# Antibody Fv variants against chloroplastic translation initiation factor IF-1

The target is translation initiation factor IF-1, chloroplastic: MKMEKRQNMIELEGLVIEAHPAGFFRVLLDNKKTVLAYISGNIRQNSIRILVGDRVKIELHVCDLTKGRIIHRFRKS

The starting Fv, numbered sequentially along each chain, is: VH: QVQLQESGPGLVKPSQTLSLTCSFSGFSLSNSKNSVGWIRQPSGKGLEWLAHIYWEDIKVYNPSLKSRLTISKDTSKNQVSLKITSVTAADTAVYFCARQLVTYSILDSWGQGTLVTVSS VL: DIQMTQSTSSLSASVGDRVTITCRASQSIGNMLNWYQQKPGKAVKLLIYWASNLQSGVPSRFSGSGSGTDYTLTISSLQQEDFATYFCQQTQYFPRTFGQGTKLEIK

In silico complex, binder last:
């Protein structure tokens, strides 16, 4: 098991609905809340392009659930 | 050129359902760069965002109204519809549809609006 | 919800004047602030997006500035066609919210 959560962080899944300048995205989480998210270093280093319509995993700090970090893009068919 | 035009009933009685249609041209909702939203303006008052519909039938509603709102689209007809149930006098307003470019979250093209009055 | 406040509801000015319209957010909105122009019987027109970017086709006499909670729309030399109502809008948070509007009238 490599489920090592950073302290005070949670992971949620959602759908990218808006793309903003400087690598920010609006994500509609499965709990129906929206967050403004930026791409993680791993996403950037692996040259993964995030597009509107992509399903993503977001890391959020429990103290501010309106902002998050995209840590994974799920493969689409 | 991008154009949007609203159509609606003009007059609606309290407790009924208000139905609005936005017909547009110059872009398509089959393109993930576009979305369409509804905004309203009561007479002499500010603008209130109501709902947006995105590519792939993704819908977002203003939480203060969400139990009363239904947004839908017909991509082949270039139309978006909004329904508001259980209307009251507070729903009297000019209703606008507008295209939102998802890249910047901007409402770059608006219709001219249609007045809906809720009155007995 | 993020409250957007335009402290001046009506402003009188003459052609050639420099006009400043202000907008304040109830919390920081990260420069995600748009300005719109509304005239009776006409479609609403986007002027400025993301605080300071001029929309294509909008005259250069329009400019935007600000950050955090405080934002400004400036018209450097007012023209006859600029008499309208101006609204700010934040897009950082849902629901997206607008200011109450500032009506710019001819003096």
């Amino acid at each position: 098991m490599k489920m090592e959560k950073r302290q005070n962080m949670i992971e949620l899944e959602g759908l990218v609905i808006e793309a903003h300048p400087a690598g920010f995205f609006r994500v509609l989480l499965d709990n129906k809340k929206t967050v403004l998210a930026y791409i993680s270093g791993n996403i950037r280093q692996n040259s993964i392009r995030i597009l509107v319509g992509d399903r993503v995993k977001i890391e959020l700090h429990v103290c501010d659930l309106t902002k998050g970090r995209i840590i994974h893009r799920f493969r689409k068919s | 050129q991008v154009q949007l035009q609203e159509s609606g009933p003009g007059l609606v009685k309290p407790s009924q359902t208000l139905s609005l249609t936005c017909s547009f041209s110059g872009f398509s909702l089959s393109n993930s760069k576009n979305s369409v939203g509804w905004i309203r303006q009561p007479s002499g008052k500010g603008l209130e965002w109501l709902a947006h519909i995105y590519w792939e039938d993704i819908k977002v509603y203003n939480p203060s109204l969400k139990s009363r709102l239904t947004i839908s689209k017909d991509t082949s007809k270039n139309q978006v519809s909004l329904k508001i149930t259980s209307v009251t006098a507070a729903d009297t307003a000019v209703y606008f549809c507008a295209r939102q470019l998802v890249t910047y979250s901007i409402l770059d093209s608006w219709g001219q609006g249609t007045l809906v009055t809720v009155s007995s | 919800d993020i409250q957007m406040t335009q402290s001046t509801s009506s402003l009188s000015a003459s052609v050639g004047d420099r006009v400043t319209i202000t907008c304040r957010a109830s919390q920081s909105i990260g420069n995600m602030l748009n300005w719109y122009q509304q005239k009776p019987g006409k479609a609403v027109k986007l002027l400025i997006y993301w605080a300071s970017n001029l929309q294509s086709g909008v005259p250069s006499r329009f400019s935007g500035s600000g950050s955090g909670t405080d934002y400004t729309l400036t018209i450097s030399s007012l023209q006859q066609e600029d008499f309208a109502t101006y609204f700010c809008q934040q897009t950082q948070y849902f629901p997206r919210t607008f200011g109450q509007g500032t009506k710019l009238e001819i003096k």

All structures and outcomes are computed predictions, and none is measured in the laboratory.

1. The first round makes light F94K in CDR-L3, where the contacts of Phe94 are unknown because the starting Fv cannot be placed reliably on the target. The variant underperforms the start in silico. Its placement is also uncertain, so no contact explains the loss.

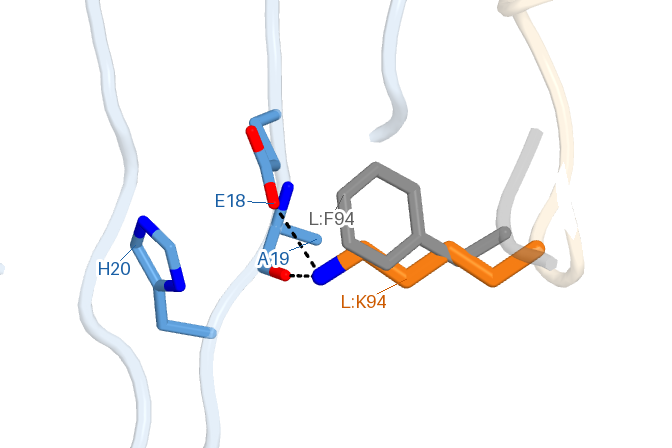
Light F94K near target Glu18, Ala19 and His20, with the old binder overlaid on the new pose (old side chain gray, new orange, target blue). Dashes in these pictures mark polar contacts in a single prediction; the discussion ignores those that don't recur across predictions.

2. Heavy Y54R in CDR-H2 joins light Q92L/Y93R in CDR-L3, all at positions without defined contacts. The predicted effect is negative. Two aromatic rings give way to positive charges, but the cause remains unresolved.

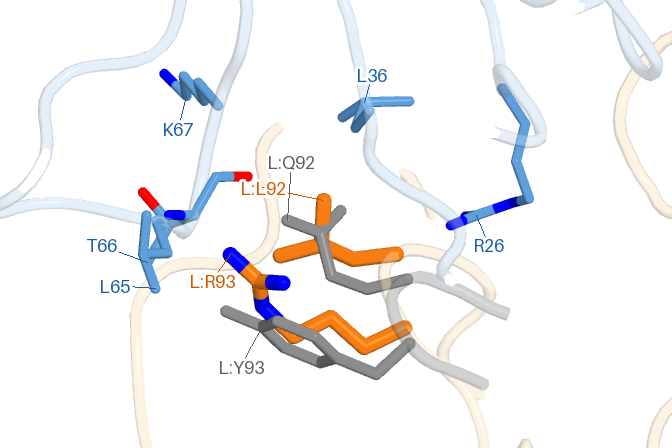
Light Q92L/Y93R with target Arg26, Leu36 and Lys67.

3. Heavy Y54V alone replaces the tyrosine, whose partners are undefined, with a small branched side chain. The edit is predicted to be damaging. This suggests that the ring or its hydroxyl is useful, although no dependable model shows how.

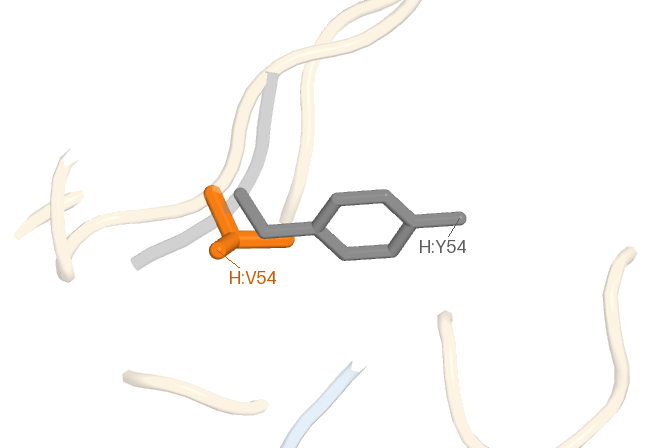
Heavy Y54V, with the old binder overlaid on the new pose.

4. Heavy E56K/T103K and light R96M redistribute charge across three loops whose contacts are unknown. The combination underperforms in silico, and its binding mode is too uncertain to offer a reason.

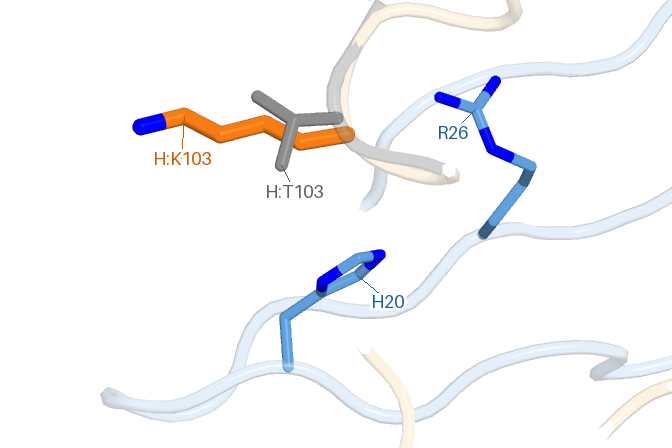
Heavy T103K, overlaid near target His20 and Arg26.

5. Heavy Y54N/K59M removes a ring and a positive charge from CDR-H2, neither with an assigned partner. The predicted effect is negative, again without a structural explanation. The starting Fv remains the incumbent, meaning the best design so far.

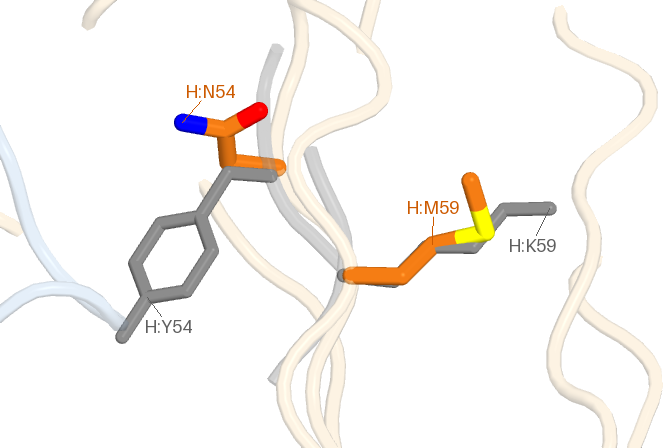
Heavy Y54N/K59M, with the old binder overlaid on the new pose.

6. Heavy E56K is paired with light Q92L, replacing residues with no established contacts. The pair outperforms the start in silico and becomes the incumbent. The Fv now adopts a well-defined pose, in which light Leu92 rests against target Leu36 and hydrogen-bonds through its backbone to target Arg26. Heavy Lys56 has no consistent partner. The nonpolar leucine contact may help, but neither edit is tested alone.

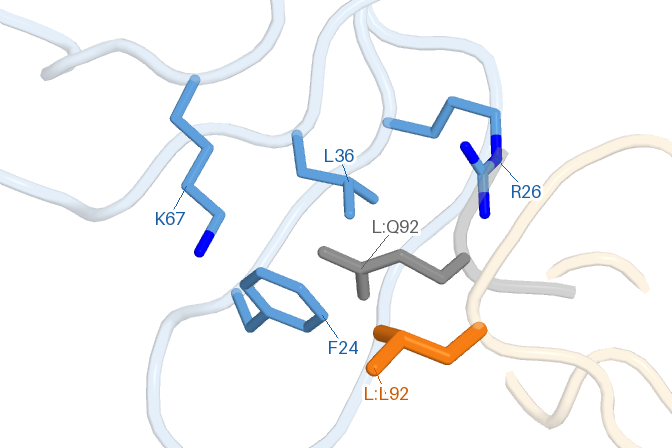
Light Q92L with target Phe24, Arg26, Leu36 and Lys67.

7. This round combines heavy Y54L/T103L with light W50Y. In the incumbent, heavy Tyr54 lies against target Ile17 and Glu18 and hydrogen-bonds to the latter, heavy Thr103 grazes target Ala19, and light Trp50 covers target Pro21. The set is predicted to be strongly damaging, and the defined pose is lost. Leucine cannot supply the tyrosine's hydrogen bond, which may contribute.

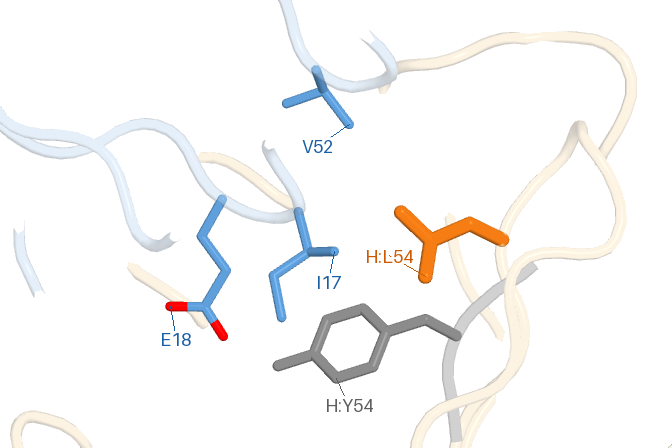
Heavy Y54L with target Ile17, Glu18 and Val52.

8. Heavy S105E and light R96Y alter two partners of target Glu18. Heavy Ser105 hydrogen-bonds to it and to target His20, while light Arg96 forms a salt bridge with it, close to the like-charged target Arg26. The variant underperforms by a wide margin in silico and has no reliable placement. Removing a positive charge and adding a negative one beside target Glu18 probably turns attraction into repulsion.

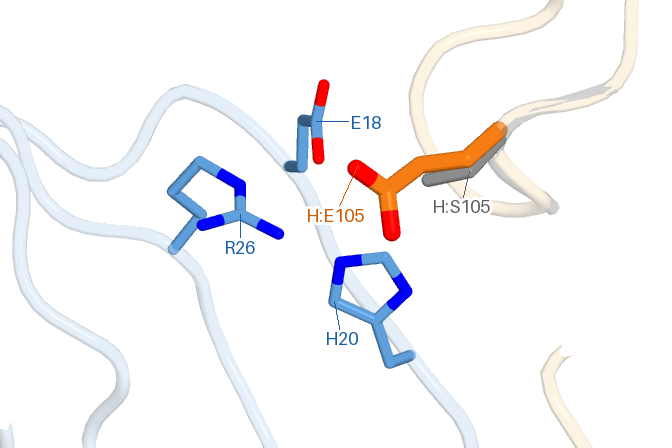
Heavy S105E, overlaid on the earlier pose near target Glu18, His20 and Arg26.

9. Heavy T103Y/S105H and light F94W enlarge three side chains. Heavy Thr103 skims target Ala19, heavy Ser105 bonds to target Glu18 and His20, and light Phe94 leans on target Arg26. The predicted effect is strongly negative. No clear pose survives, possibly because the larger rings crowd the interface.

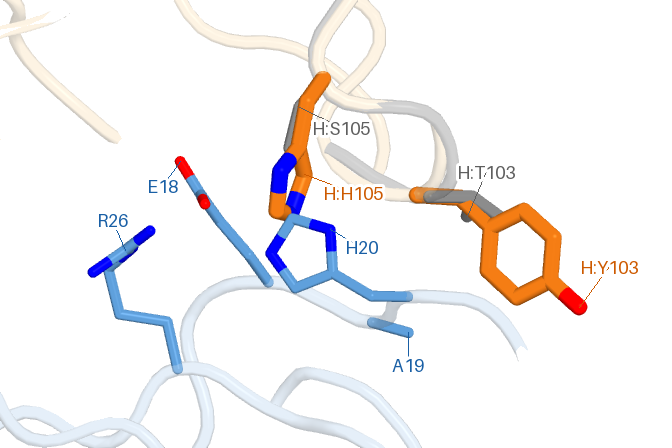
Heavy T103Y/S105H, overlaid on the earlier pose near target Glu18, Ala19 and His20.

10. Light Y93D replaces a tyrosine that only brushes target Arg26. The edit is predicted to be advantageous and is carried forward. Light Asp93 forms a salt bridge with that arginine, which apparently outweighs the packing lost between heavy Ile58 and target Ile17 and between light Leu92 and target Leu36.

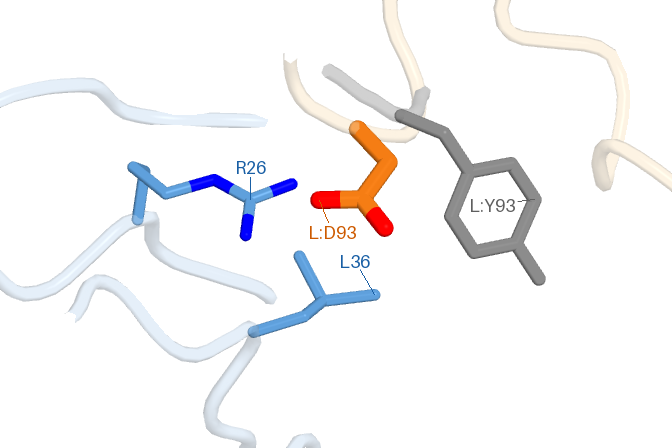
Light Y93D with target Arg26 and Leu36.

11. Heavy S32N/S105R changes Ser32, in marginal contact with target Val52, and Ser105, hydrogen-bonded to target Glu18. In silico, the pair greatly underperforms the incumbent, and its placement becomes uncertain. Arginine could complement the glutamate's charge, but it may be too long for this site.

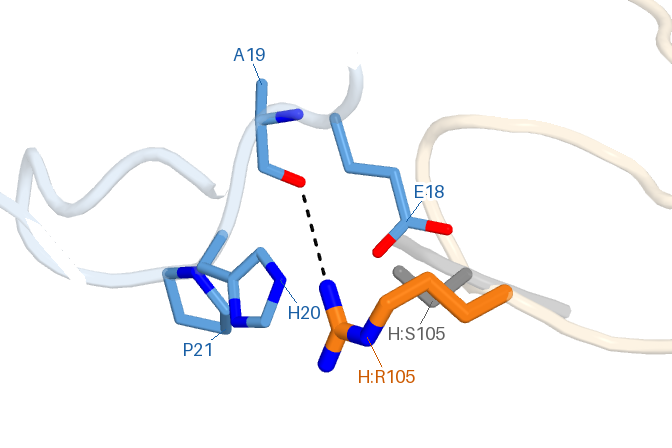
Heavy S105R with target Glu18, Ala19, His20 and Pro21.

12. Heavy W55H/S105N accompanies light D93E. Heavy Trp55 spans target Leu15, Ile17, Val52 and Gly53, heavy Ser105 bonds to target Glu18, and light Asp93 pairs with target Arg26. The edits are predicted to be severely damaging and leave no trustworthy pose. A smaller, more polar ring would cover the nonpolar patch poorly, though the other edits may share responsibility.

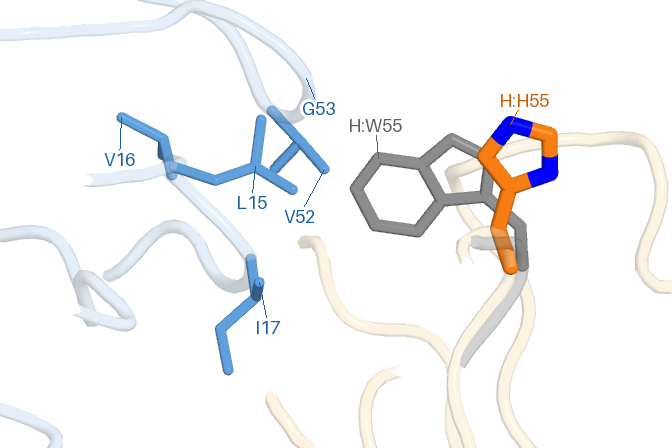
Heavy W55H, overlaid on the earlier pose near target Leu15, Ile17 and Val52.

13. Heavy L101T/V102N/T103N makes CDR-H3 more polar. Leu101 has no stable contact, Val102 packs against target Glu18 and Val52 and pairs backbones with target Ala19, and Thr103 grazes that alanine. The variant outperforms by a large margin in silico and becomes the incumbent. Heavy Asn102 keeps the backbone pairing and the Val52 contact, while its edited neighbors contribute little directly. Heavy Ser32 now packs against target Val52 and bonds to its backbone. Heavy Ser105 trades its bond to target Glu18 for one to the Ala19 backbone, which heavy Tyr104 releases. The gain may reflect a resettled loop and cannot be assigned to one edit.

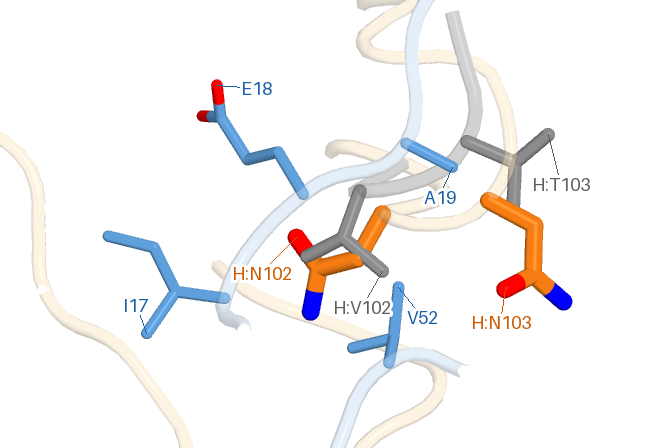
Heavy V102N/T103N with target Ile17, Glu18, Ala19 and Val52.

14. Heavy W55Y/N103V/S105H alters Trp55 on the target's nonpolar patch, Asn103 at the edge of target Ala19 and Val52, and Ser105, which bonds to target Ala19 and His20. The predicted effect is sharply negative, and the binding mode is no longer defined. Reduced coverage at position 55 and crowding at 105 are both plausible causes.

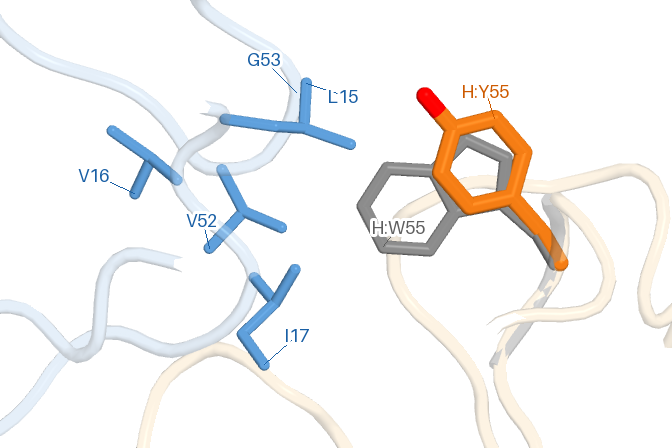
Heavy W55Y, overlaid on the earlier pose near target Leu15, Ile17 and Val52.

15. Heavy Q100N/S105N shortens Gln100, which hydrogen-bonds to target Glu18, and enlarges Ser105, the partner of target Ala19 and His20. The pair underperforms in silico. Heavy Asn100 makes no lasting contact, and heavy Asn105 keeps the Ala19 bond and presses on Glu18 but loses the His20 bond. Light Met32 also leaves target Phe24. Side-chain length probably matters in this polar network.

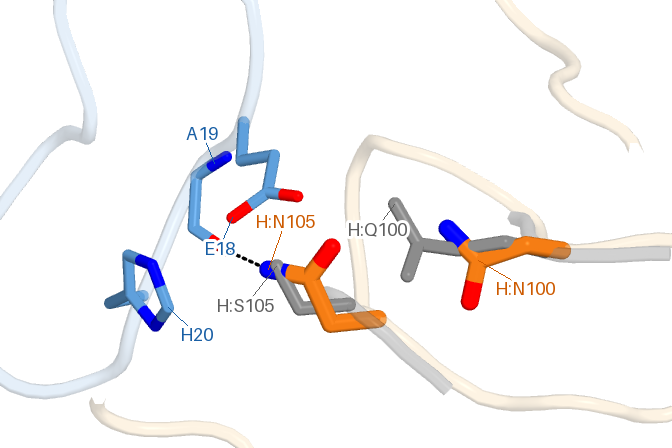
Heavy Q100N/S105N with target Glu18, Ala19 and His20.

16. Heavy N103K places a charge where asparagine lightly touches target Ala19 and Val52. The edit is predicted to be tolerated, with essentially no change, and the incumbent stays. Lysine makes the same faint contacts, suggesting that this side chain is peripheral.

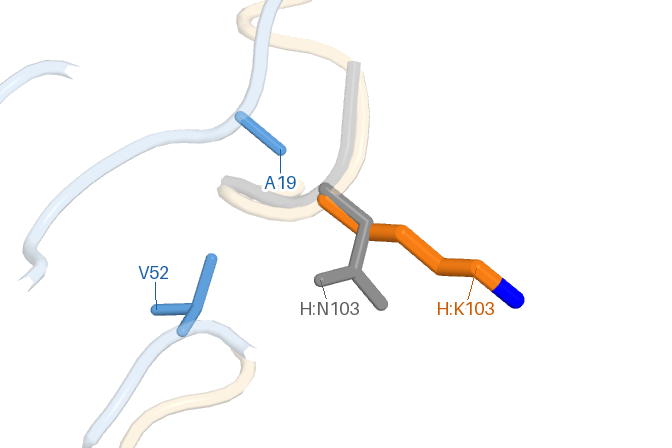
Heavy N103K with target Ala19 and Val52.

17. Light T91R/F94M replaces Thr91, which skims target His20, and Phe94, which rests on target Arg26. The predicted effect is negative. Light Arg91 only brushes target Glu18, His20 and Arg26, and light Met94 just reaches target Thr34. Heavy Ser105 gains contacts with target Glu18, but target His20 loses its bond to that serine and its packing with light Met32. Weaker engagement of His20 and Arg26 may explain the result.

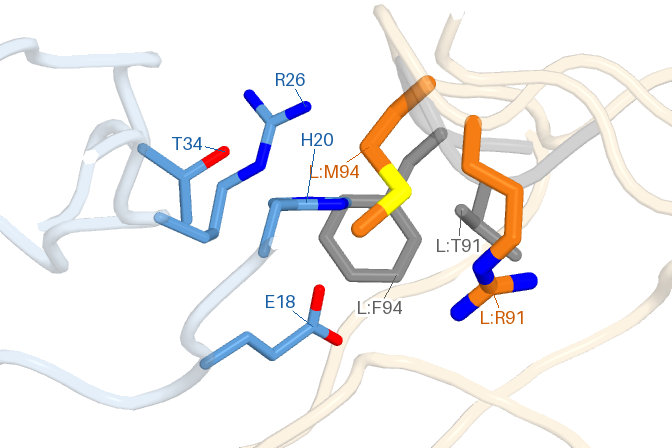
Light T91R/F94M with target Glu18, His20, Arg26 and Thr34.

18. Heavy I58W/N103M is combined with light M32Y. Heavy Ile58 contacts target Leu28, heavy Asn103 grazes target Ala19 and Val52, and light Met32 lies across target His20, Pro21 and Phe24. The set is predicted to be damaging. Heavy Trp58 adds target Ile17 and Thr34, heavy Met103 remains peripheral, and heavy Tyr104 gains contacts from target Ala19 to Pro21. However, light Tyr32 exchanges Pro21 and Phe24 for target Leu36, the light Asp93 salt bridge breaks, and heavy Ser105 loses its Ala19 bond. These losses appear to outweigh the added packing.

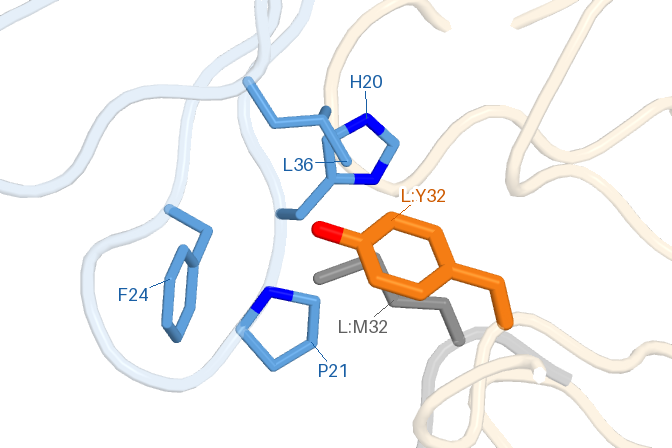
Light M32Y with target His20, Pro21, Phe24 and Leu36.

The best design is the incumbent from round 13, carrying heavy E56K/L101T/V102N/T103N and light Q92L/Y93D. It far outperforms the start in silico and has a confidently modelled interface. Its sequence is: VH: QVQLQESGPGLVKPSQTLSLTCSFSGFSLSNSKNSVGWIRQPSGKGLEWLAHIYWKDIKVYNPSLKSRLTISKDTSKNQVSLKITSVTAADTAVYFCARQTNNYSILDSWGQGTLVTVSS VL: DIQMTQSTSSLSASVGDRVTITCRASQSIGNMLNWYQQKPGKAVKLLIYWASNLQSGVPSRFSGSGSGTDYTLTISSLQQEDFATYFCQQTLDFPRTFGQGTKLEIK

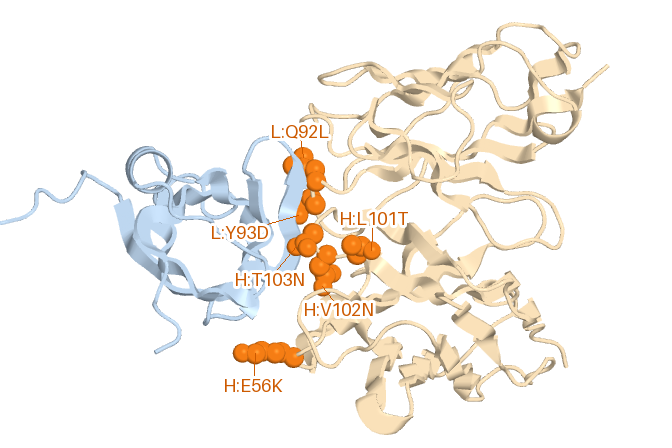
The final complex, with the target pale blue, the binder pale orange and side chains that differ from the start as orange spheres.

The predictions favor a binder that matches polar groups along the target's strands and covers the nonpolar surfaces beside them. Target Glu18 is best met by a positive charge at light Arg96 and hydrogen bonds from heavy Tyr54 and Gln100. Target Arg26 suits an aromatic neighbor at light Phe94, a backbone bond from light Leu92 and a short acidic side chain at light Asp93, the only gain traced to a single edit. A polar CDR-H3 is favored, with heavy Asn102 and a small Ser105 bonding to the backbone of target Ala19.

For packing, the predictions favor the broad ring of heavy Trp55 over target Leu15, Ile17, Val52 and Gly53, flanked by heavy Ser32 at Val52 and heavy Ile58 at target Leu28. Flexible light Met32 and aromatic light Trp50 together cover target His20, Pro21 and Phe24. Heavy position 103 accepts either asparagine or lysine. The predictions argue against replacing heavy Tyr54 and, on the evidence of combined edits only, against shrinking heavy Trp55, enlarging heavy Ser105 or giving up either salt bridge.